Tuning a minibinder for a LacI family regulator

The binder covers a short helix on the target, the loops on either side of it, and the start of the next helix. That surface belongs to a LacI family transcriptional regulator from Hoeflea, possibly a single domain of it. The structures and binding effects described here all come from computation, with no experiment behind them.

Target sequence: MVSWLELLRAEVAKANVTQVADAIGYARTSVSLALNGKYCGSTDNLAAAVLRTYSDRVACPFLGSPLTRTDCEDYRRQAIPQSNAQALRHWRACRSCVHNLAGSPSAGGPKDA

Starting binder, a 65-residue miniprotein: SMAFANRVNDLATAKGKAEFGDLFKKIGPDFVNDVAKKAEAKGLTELDEEEIEAVVDEVIAEWKS

Computed backbone of the complex, before any changes:
């Protein structure tokens, strides 16, 4: 089980403090203080922001890395790429992806119960 | 750097505790965050102590309005 602080450390290691702070809506200073054990007072709001931002990630089977839900939806909805072989393979993977099945319901038709 | 973060934390905490008293235990981190956001947007460093203090005063005024 991964704590919010472990998640924060992992994301900063993958990017940097500035990018993570921007992603969760906090000052770079607040993230630095938290990582160094100097965050005085309640961490509830910071923890919620970290978890909201990074726990709402989709494990993309094609890329082998997490995406935001928004990025995953964008890949699913894009038109077929015309000039990029890797993008075409990604597009094709998304056609049958478990995450797309949740995002493309065809059951909009009303039926008798 | 941590030098900037420590300076902002120290200056914001000193004035924040004076202004908000016992409430600062609950609101302090959010107050420090607001100060830090403004100071970072202005491009301040740990050497800009007077400007950081001005930001602290500005945030205090916003919270009390």
């Amino acid at each position: 089980m991964v704590s919010w602080l472990e998640l924060l450390r992992a994301e900063v290691a993958k990017a940097n403090v500035t990018q993570v702070a921007d992603a969760i809506g906090y000052a770079r200073t607040s993230v630095s203080l938290a990582l160094n054990g100097k965050y005085c007072g309640s961490t509830d709001n910071l923890a919620a922001a970290v978890l909201r931002t990074y726990s709402d990630r989709v494990a993309c089977p094609f890329l082998g890395s997490p995406l935001t839900r928004t990025d995953c939806e964008d890949y699913r909805r894009q038109a077929i790429p015309q000039s990029n072989a890797q993008a075409l393979r990604h597009w094709r993977a998304c056609r049958s992806c478990v995450h797309n099945l949740a995002g493309s319901p065809s059951a909009g038709g009303p039926k008798d119960a | 750097s941590m030098a900037f973060a420590n300076r902002v934390n120290d200056l914001a905490t000193a004035k924040g505790k004076a202004e908000f008293g016992d409430l600062f235990k609950k609101i302090g981190p959010d107050f420090v965050n607001d100060v830090a956001k403004k100071a970072e947007a202005k491009g301040l460093t740990e050497l800009d102590e007077e400007e950081i203090e001005a930001v602290v005063d500005e945030v205090i005024a916003e919270w009390k309005s």

The binder meets the target with its first two helices. Each step mutates the parent, meaning the best design so far, and is compared with it.

1. Is predicted binding preserved with D to N at position 30, N to D at position 33 and E to R at position 40? Prediction: No, it falls sharply, and the binder has no reliable placement. In the parent, all three residues make hydrogen bonds from helix 2. The binder's E40 bonds to the backbone of target R28 and T29, so arginine there would plausibly remove an acceptor and put like charges together. The other mutations may contribute too.

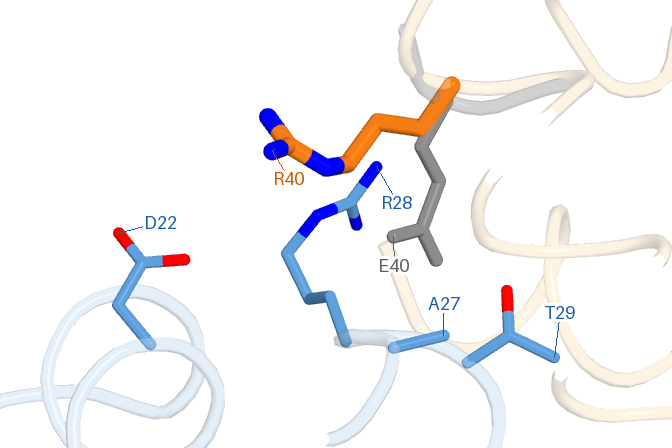
E to R at position 40, overlaid on the parent's pose near target A27, R28 and T29, with the old side chain gray, the new one orange and target residues blue. Dashes in these pictures mark polar contacts in a single prediction; the description keeps to bonds found in a majority of the models.

2. What do M to Y at position 2 and P to K at position 29 do to predicted affinity? Prediction: They lower it greatly, leaving no trustworthy complex. The binder's M2 rests against target S32 and N36, and its P29 against target Y39 and G41. Tyrosine's rigid ring or lysine's charge could be hard to accommodate, so the parent stays.

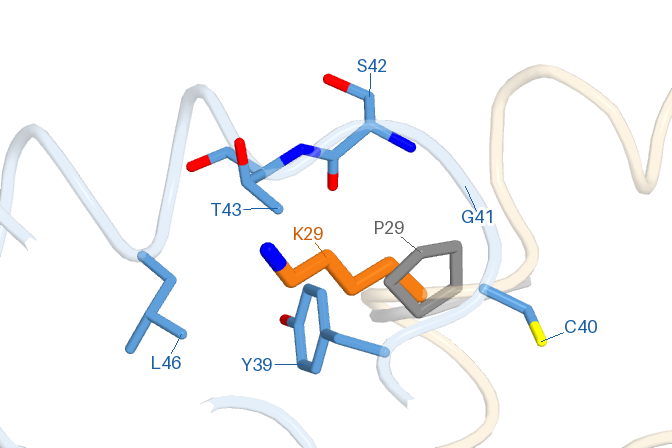
P to K at position 29, overlaid on the parent's pose near target Y39, C40 and G41.

3. Do S to N at position 1 and A to K at position 5 make the binder stick better in the model? Prediction: No, binding gets much worse and the placement becomes uncertain. The binder's S1 has no lasting contact, while its A5 sits against target T29 and L33. Crowding that spot with a long, charged lysine seems the likelier problem.

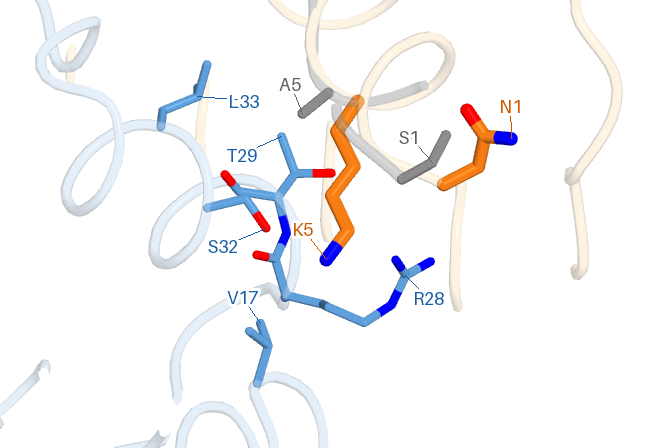
A to K at position 5 and S to N at position 1, overlaid on the parent's pose near target T29, S32 and L33.

4. True or false: V to G at position 8 with P to K at position 29 would boost predicted affinity. Prediction: False; it drops steeply, with no dependable docking. The binder's V8 only grazes target T29, but glycine could loosen helix 1. Lysine at 29 again accompanies a large loss, though never as the sole mutation.

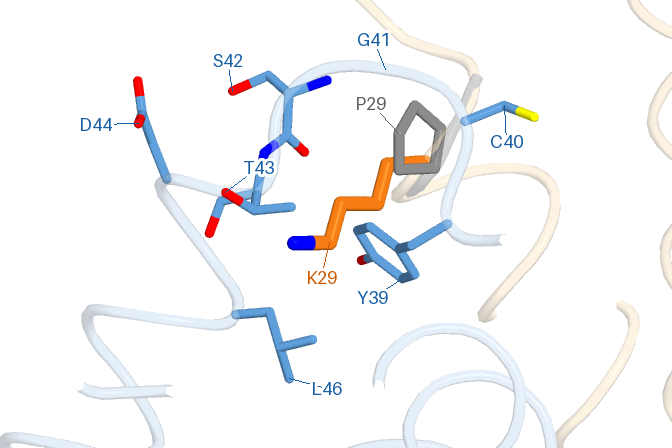
P to K at position 29, overlaid on the parent's pose near target Y39, G41 and T43.

5. Does modelled binding survive N to L at position 6 and E to D at position 40? Prediction: No, it is greatly reduced, and no clear binding mode remains. The binder's N6 only brushes target L33 and K38. Aspartate keeps the charge of E40 but is one carbon shorter, so it may not reach the backbone of target R28 and T29.

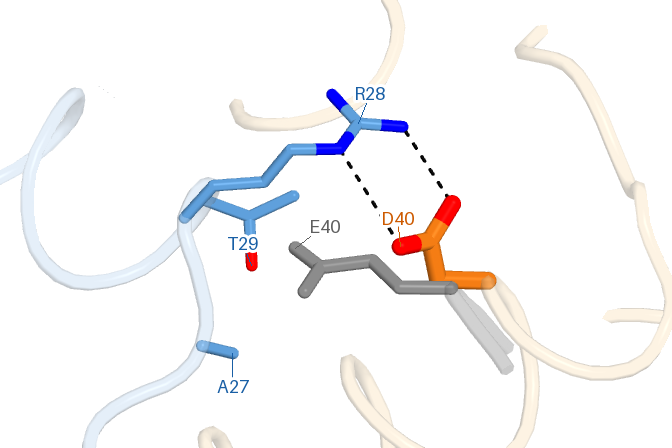
E to D at position 40, with target A27, R28 and T29.

6. How do K to R at position 25 and A to M at position 36 affect predicted affinity? Prediction: They cut it heavily, and the complex cannot be placed with confidence. The binder's K25 lies at the margin, by target G41 and S42. Its A36 sits directly against target T29, where methionine may be too large to let the helices meet.

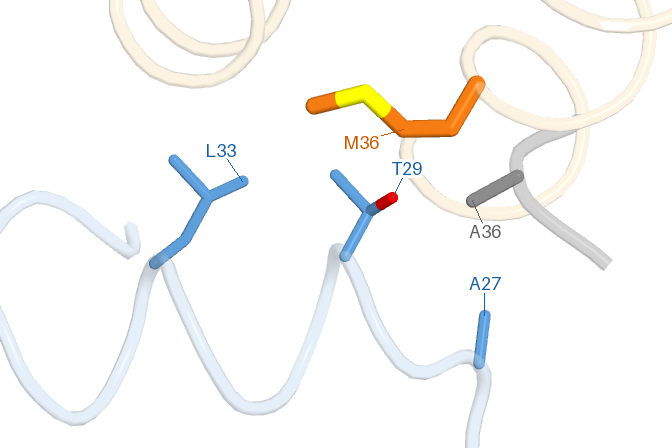
A to M at position 36, with target A27, T29 and L33.

7. Do P to F at position 29 and K to Q at position 37 give a tighter modelled grip? Prediction: Yes, binding improves, and this becomes the parent. Where proline touched target Y39 and G41, the binder's F29 nestles among target Y26, S30, A34, Y39, T43 and L46. It also makes a backbone-to-backbone hydrogen bond with target C40; unlike proline, phenylalanine has a backbone NH to offer.

The binder's Q37 keeps the hydrogen bond to the backbone of target G25 but loses contact with target Y26. Elsewhere, binder K25 gains a backbone bond to target S42 and binder D30 a bond to target Y26, while binder A5 leaves target T29. Filling a largely hydrophobic pocket probably drives the gain, though the mutations are not tested apart.

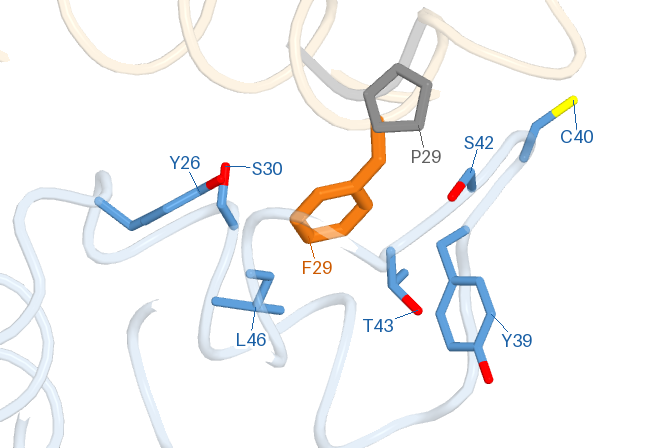
P to F at position 29, with target Y26, S30, Y39, C40, T43 and L46.

8. True or false: M to D at position 2, N to E at position 33 and Q to K at position 37 would raise predicted affinity. Prediction: True, it goes up, and all three carry forward. The binder's D2 trades methionine's packing on target N36 for a hydrogen bond to target S32. Its E33 keeps the bonds to target S30 and the backbone of target A27, where a charged acceptor may serve better than an amide. The restored K37 lies against target Y26 again.

Binder A5 also returns to target T29, the backbone bond to target S42 passes from binder K25 to K26, and binder F29 and D30 let go of target Y26. No single mutation can claim the improvement.

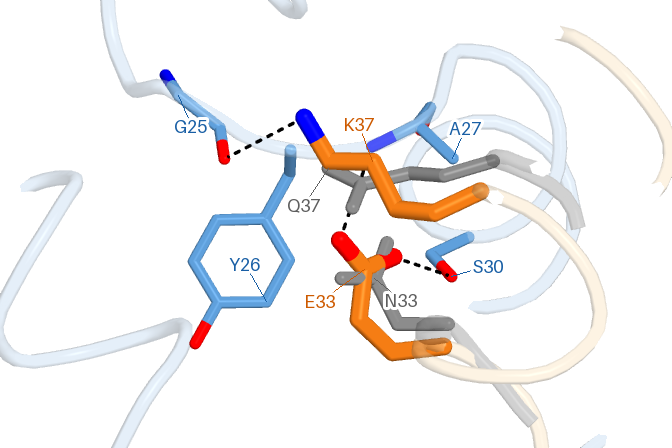
N to E at position 33 and Q to K at position 37, with target G25, Y26, A27 and S30.

9. Is predicted binding maintained with A to D at position 3, F to D at position 29 and K to E at position 37? Prediction: No, it is far weaker, with no credible pose. The binder's A3 has no regular contact with the target. Aspartate at 29 would put a charge in the pocket the ring fills, a likely penalty, and glutamate at 37 cannot donate lysine's hydrogen bond to target G25.

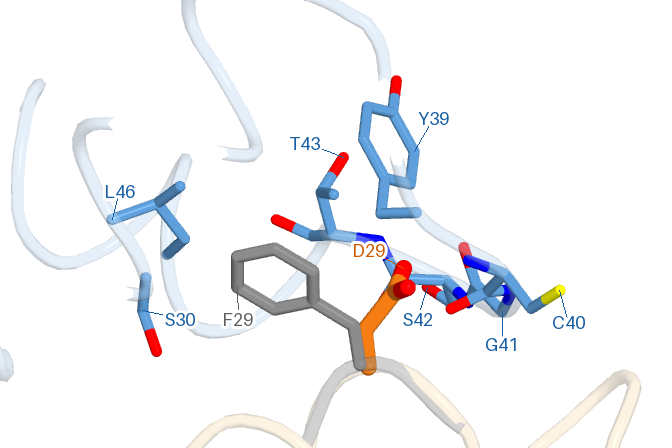
F to D at position 29, overlaid on the parent's pose near target Y39, T43 and L46.

10. What happens to predicted affinity with F to K at position 4, K to L at position 25 and F to H at position 29? Prediction: It falls a long way, and the binder finds no settled position. The binder's F4 and K25 hardly touch the target, although losing F4 might disturb the binder's own fold. Histidine at 29 keeps a ring, but a smaller, more polar one that may suit target A34 and L46 poorly.

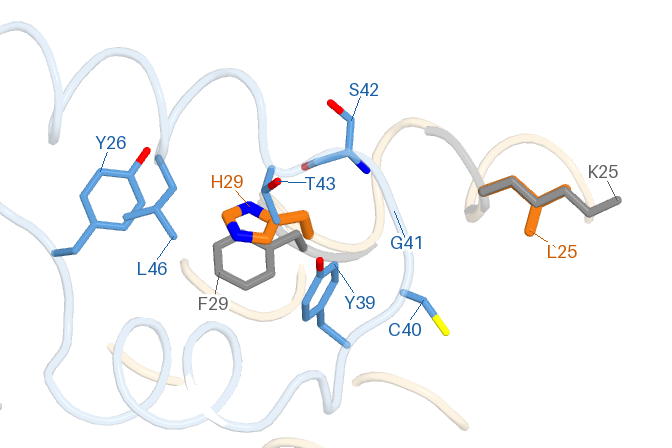
F to H at position 29 and K to L at position 25, overlaid on the parent's pose near target Y39, G41, S42 and L46.

11. Do D to E at position 2 and E to T at position 40 strengthen modelled binding? Prediction: No, they weaken it severely, and the docking is unreliable. Lengthening the binder's D2 may spoil its bond to target S32. Threonine at 40 is short and uncharged, and probably cannot replace glutamate's hydrogen bonds to target R28 and T29.

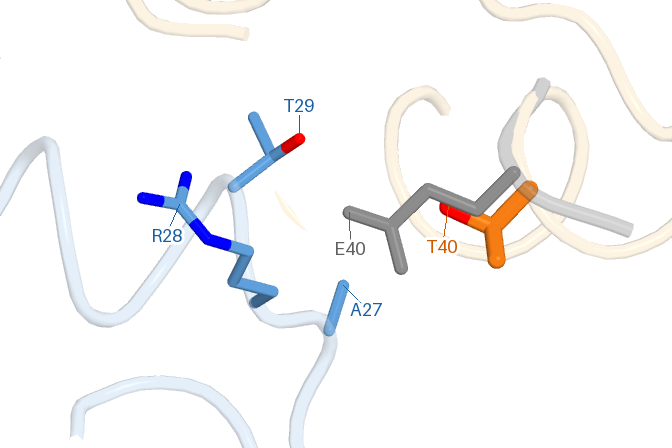
E to T at position 40, overlaid on the parent's pose near target A27, R28 and T29.

12. True or false: K to E at position 25, E to N at position 33 and E to D at position 46 would increase predicted affinity. Prediction: False; it goes down, though the complex still forms in the model. The binder's N33 bonds to the same partners as glutamate, target A27 and S30, and its D46 stays clear of the target. Binder E25 takes over the backbone bond to target S42, binder F29 and D30 regain target Y26, and binder A5 loses target T29. This reverses several shifts from step 8 and fits a preference for glutamate at 33, without proving it.

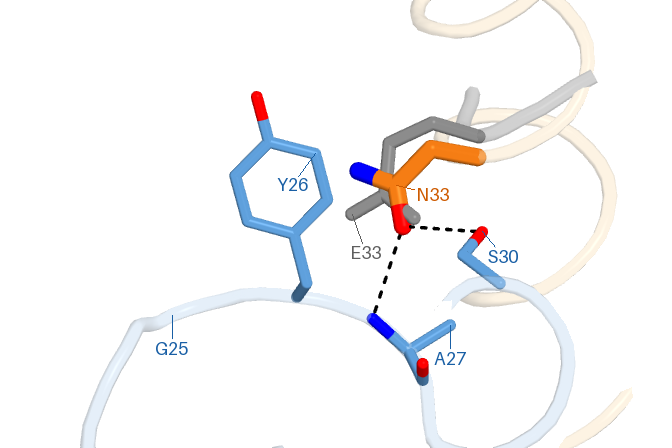
E to N at position 33, with target G25, Y26, A27 and S30.

13. Does predicted binding hold up with D to E at position 2, F to Y at position 29 and D to E at position 30? Prediction: No, it is much reduced, although the binder stays docked. Its E2 loses the bond to target S32 and only skims target N36. Its Y29 remains in the pocket, losing target A34 but gaining target Y26 and a hydrogen bond to the backbone of target S30. Its E30 bonds to target Y26 instead of N45. Burying a hydroxyl may be costly, but the contacts alone do not explain so large a drop.

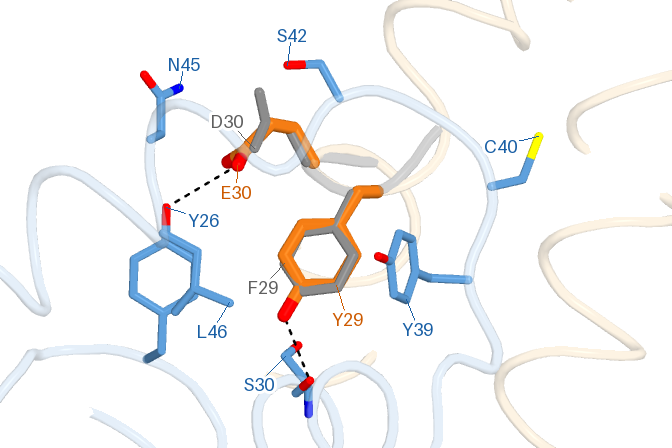
F to Y at position 29 and D to E at position 30, with target Y26, S30, Y39, N45 and L46.

14. What do D to P at position 2 and F to P at position 29 do to expected affinity? Prediction: They lower it drastically, and no convincing complex emerges. Proline at 2 cannot make aspartate's side-chain bond to target S32, and proline at 29 gives up the ring in the pocket. The starting design docks with P29, so that reversion is probably only part of the story.

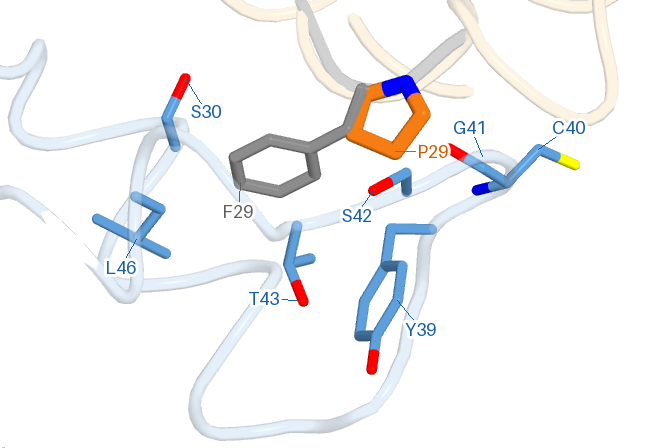
F to P at position 29, overlaid on the parent's pose near target Y39, C40, T43 and L46.

15. Do F to L at position 4, E to K at position 33 and K to R at position 37 improve the modelled hold on the target? Prediction: No, binding is far worse, with no well-defined placement. The binder's E33 bonds to target S30 and the backbone of target A27, and lysine cannot stand in as an acceptor. That looks the most disruptive mutation, though the milder swaps at the peripheral F4 and at K37, beside target Y26, may add to it.

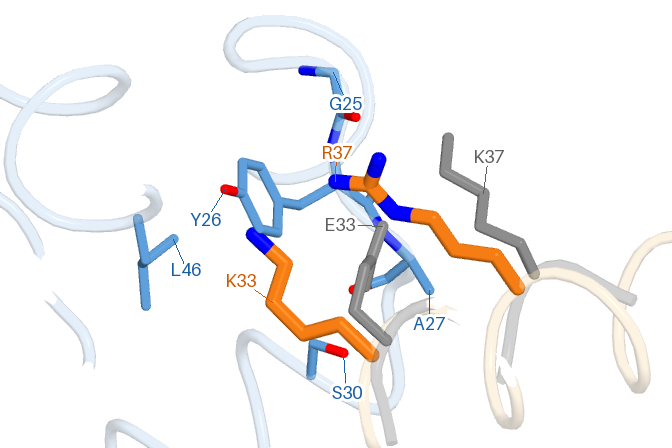
E to K at position 33 and K to R at position 37, overlaid on the parent's pose near target G25, Y26, A27 and S30.

16. True or false: D to N at position 2, A to V at position 5 and D to E at position 30 would boost predicted affinity. Prediction: False; it plunges, and the pose is uncertain. The mutations at 2 and 30 alter the binder's hydrogen-bonding partners for target S32 and N45. Branched valine at 5 may also crowd target T29 and L33, as suspected for lysine in step 3.

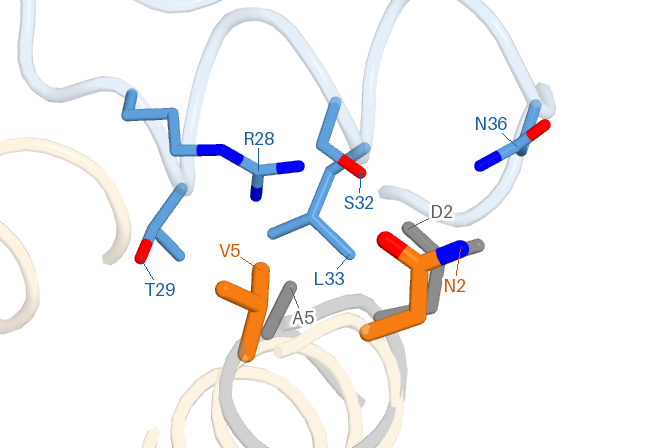
A to V at position 5 and D to N at position 2, overlaid on the parent's pose near target T29, S32 and L33.

The best design overall comes from step 8. It has a confidently modelled interface and is predicted to bind far better than the start. Its net mutations are M to D at position 2, P to F at position 29 and N to E at position 33.

Final binder: SDAFANRVNDLATAKGKAEFGDLFKKIGFDFVEDVAKKAEAKGLTELDEEEIEAVVDEVIAEWKS

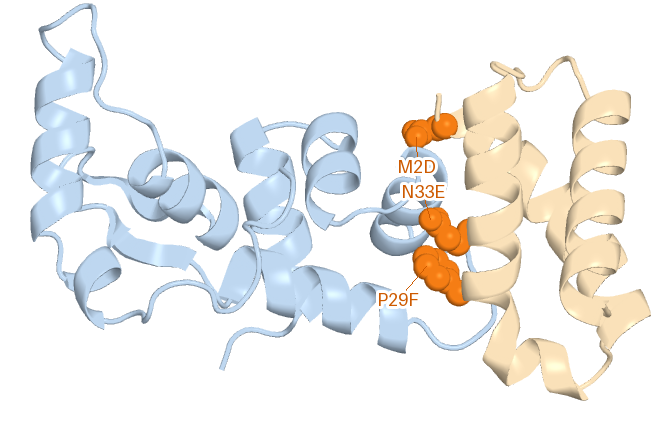
The final complex, with the target pale blue, the binder pale orange and the side chains that differ from the start as orange spheres.

So what does this target want? Every step combines mutations, so preferences at single positions are inferences. On binder helix 2, the predictions favor phenylalanine at 29, in the pocket lined by target A34, Y39, T43 and L46. They favor glutamates at 33 and 40, hydrogen bonding to the backbone of target A27 to T29 and to the side chains of target T29 and S30. Aspartate at 30 bonds to target N45, and lysine at 37 to the backbone of target G25, a bond glutamine also makes.

On helix 1, the predictions favor aspartate at 2 for target S32, with binder A5, V8 and N9 resting on target T29 and L33, and binder N6 bonding to target K38. They argue against anything bulkier than alanine at 5 or 36, charged or more polar residues at 29, positive charges at 33 or 40, and shorter side chains at 40.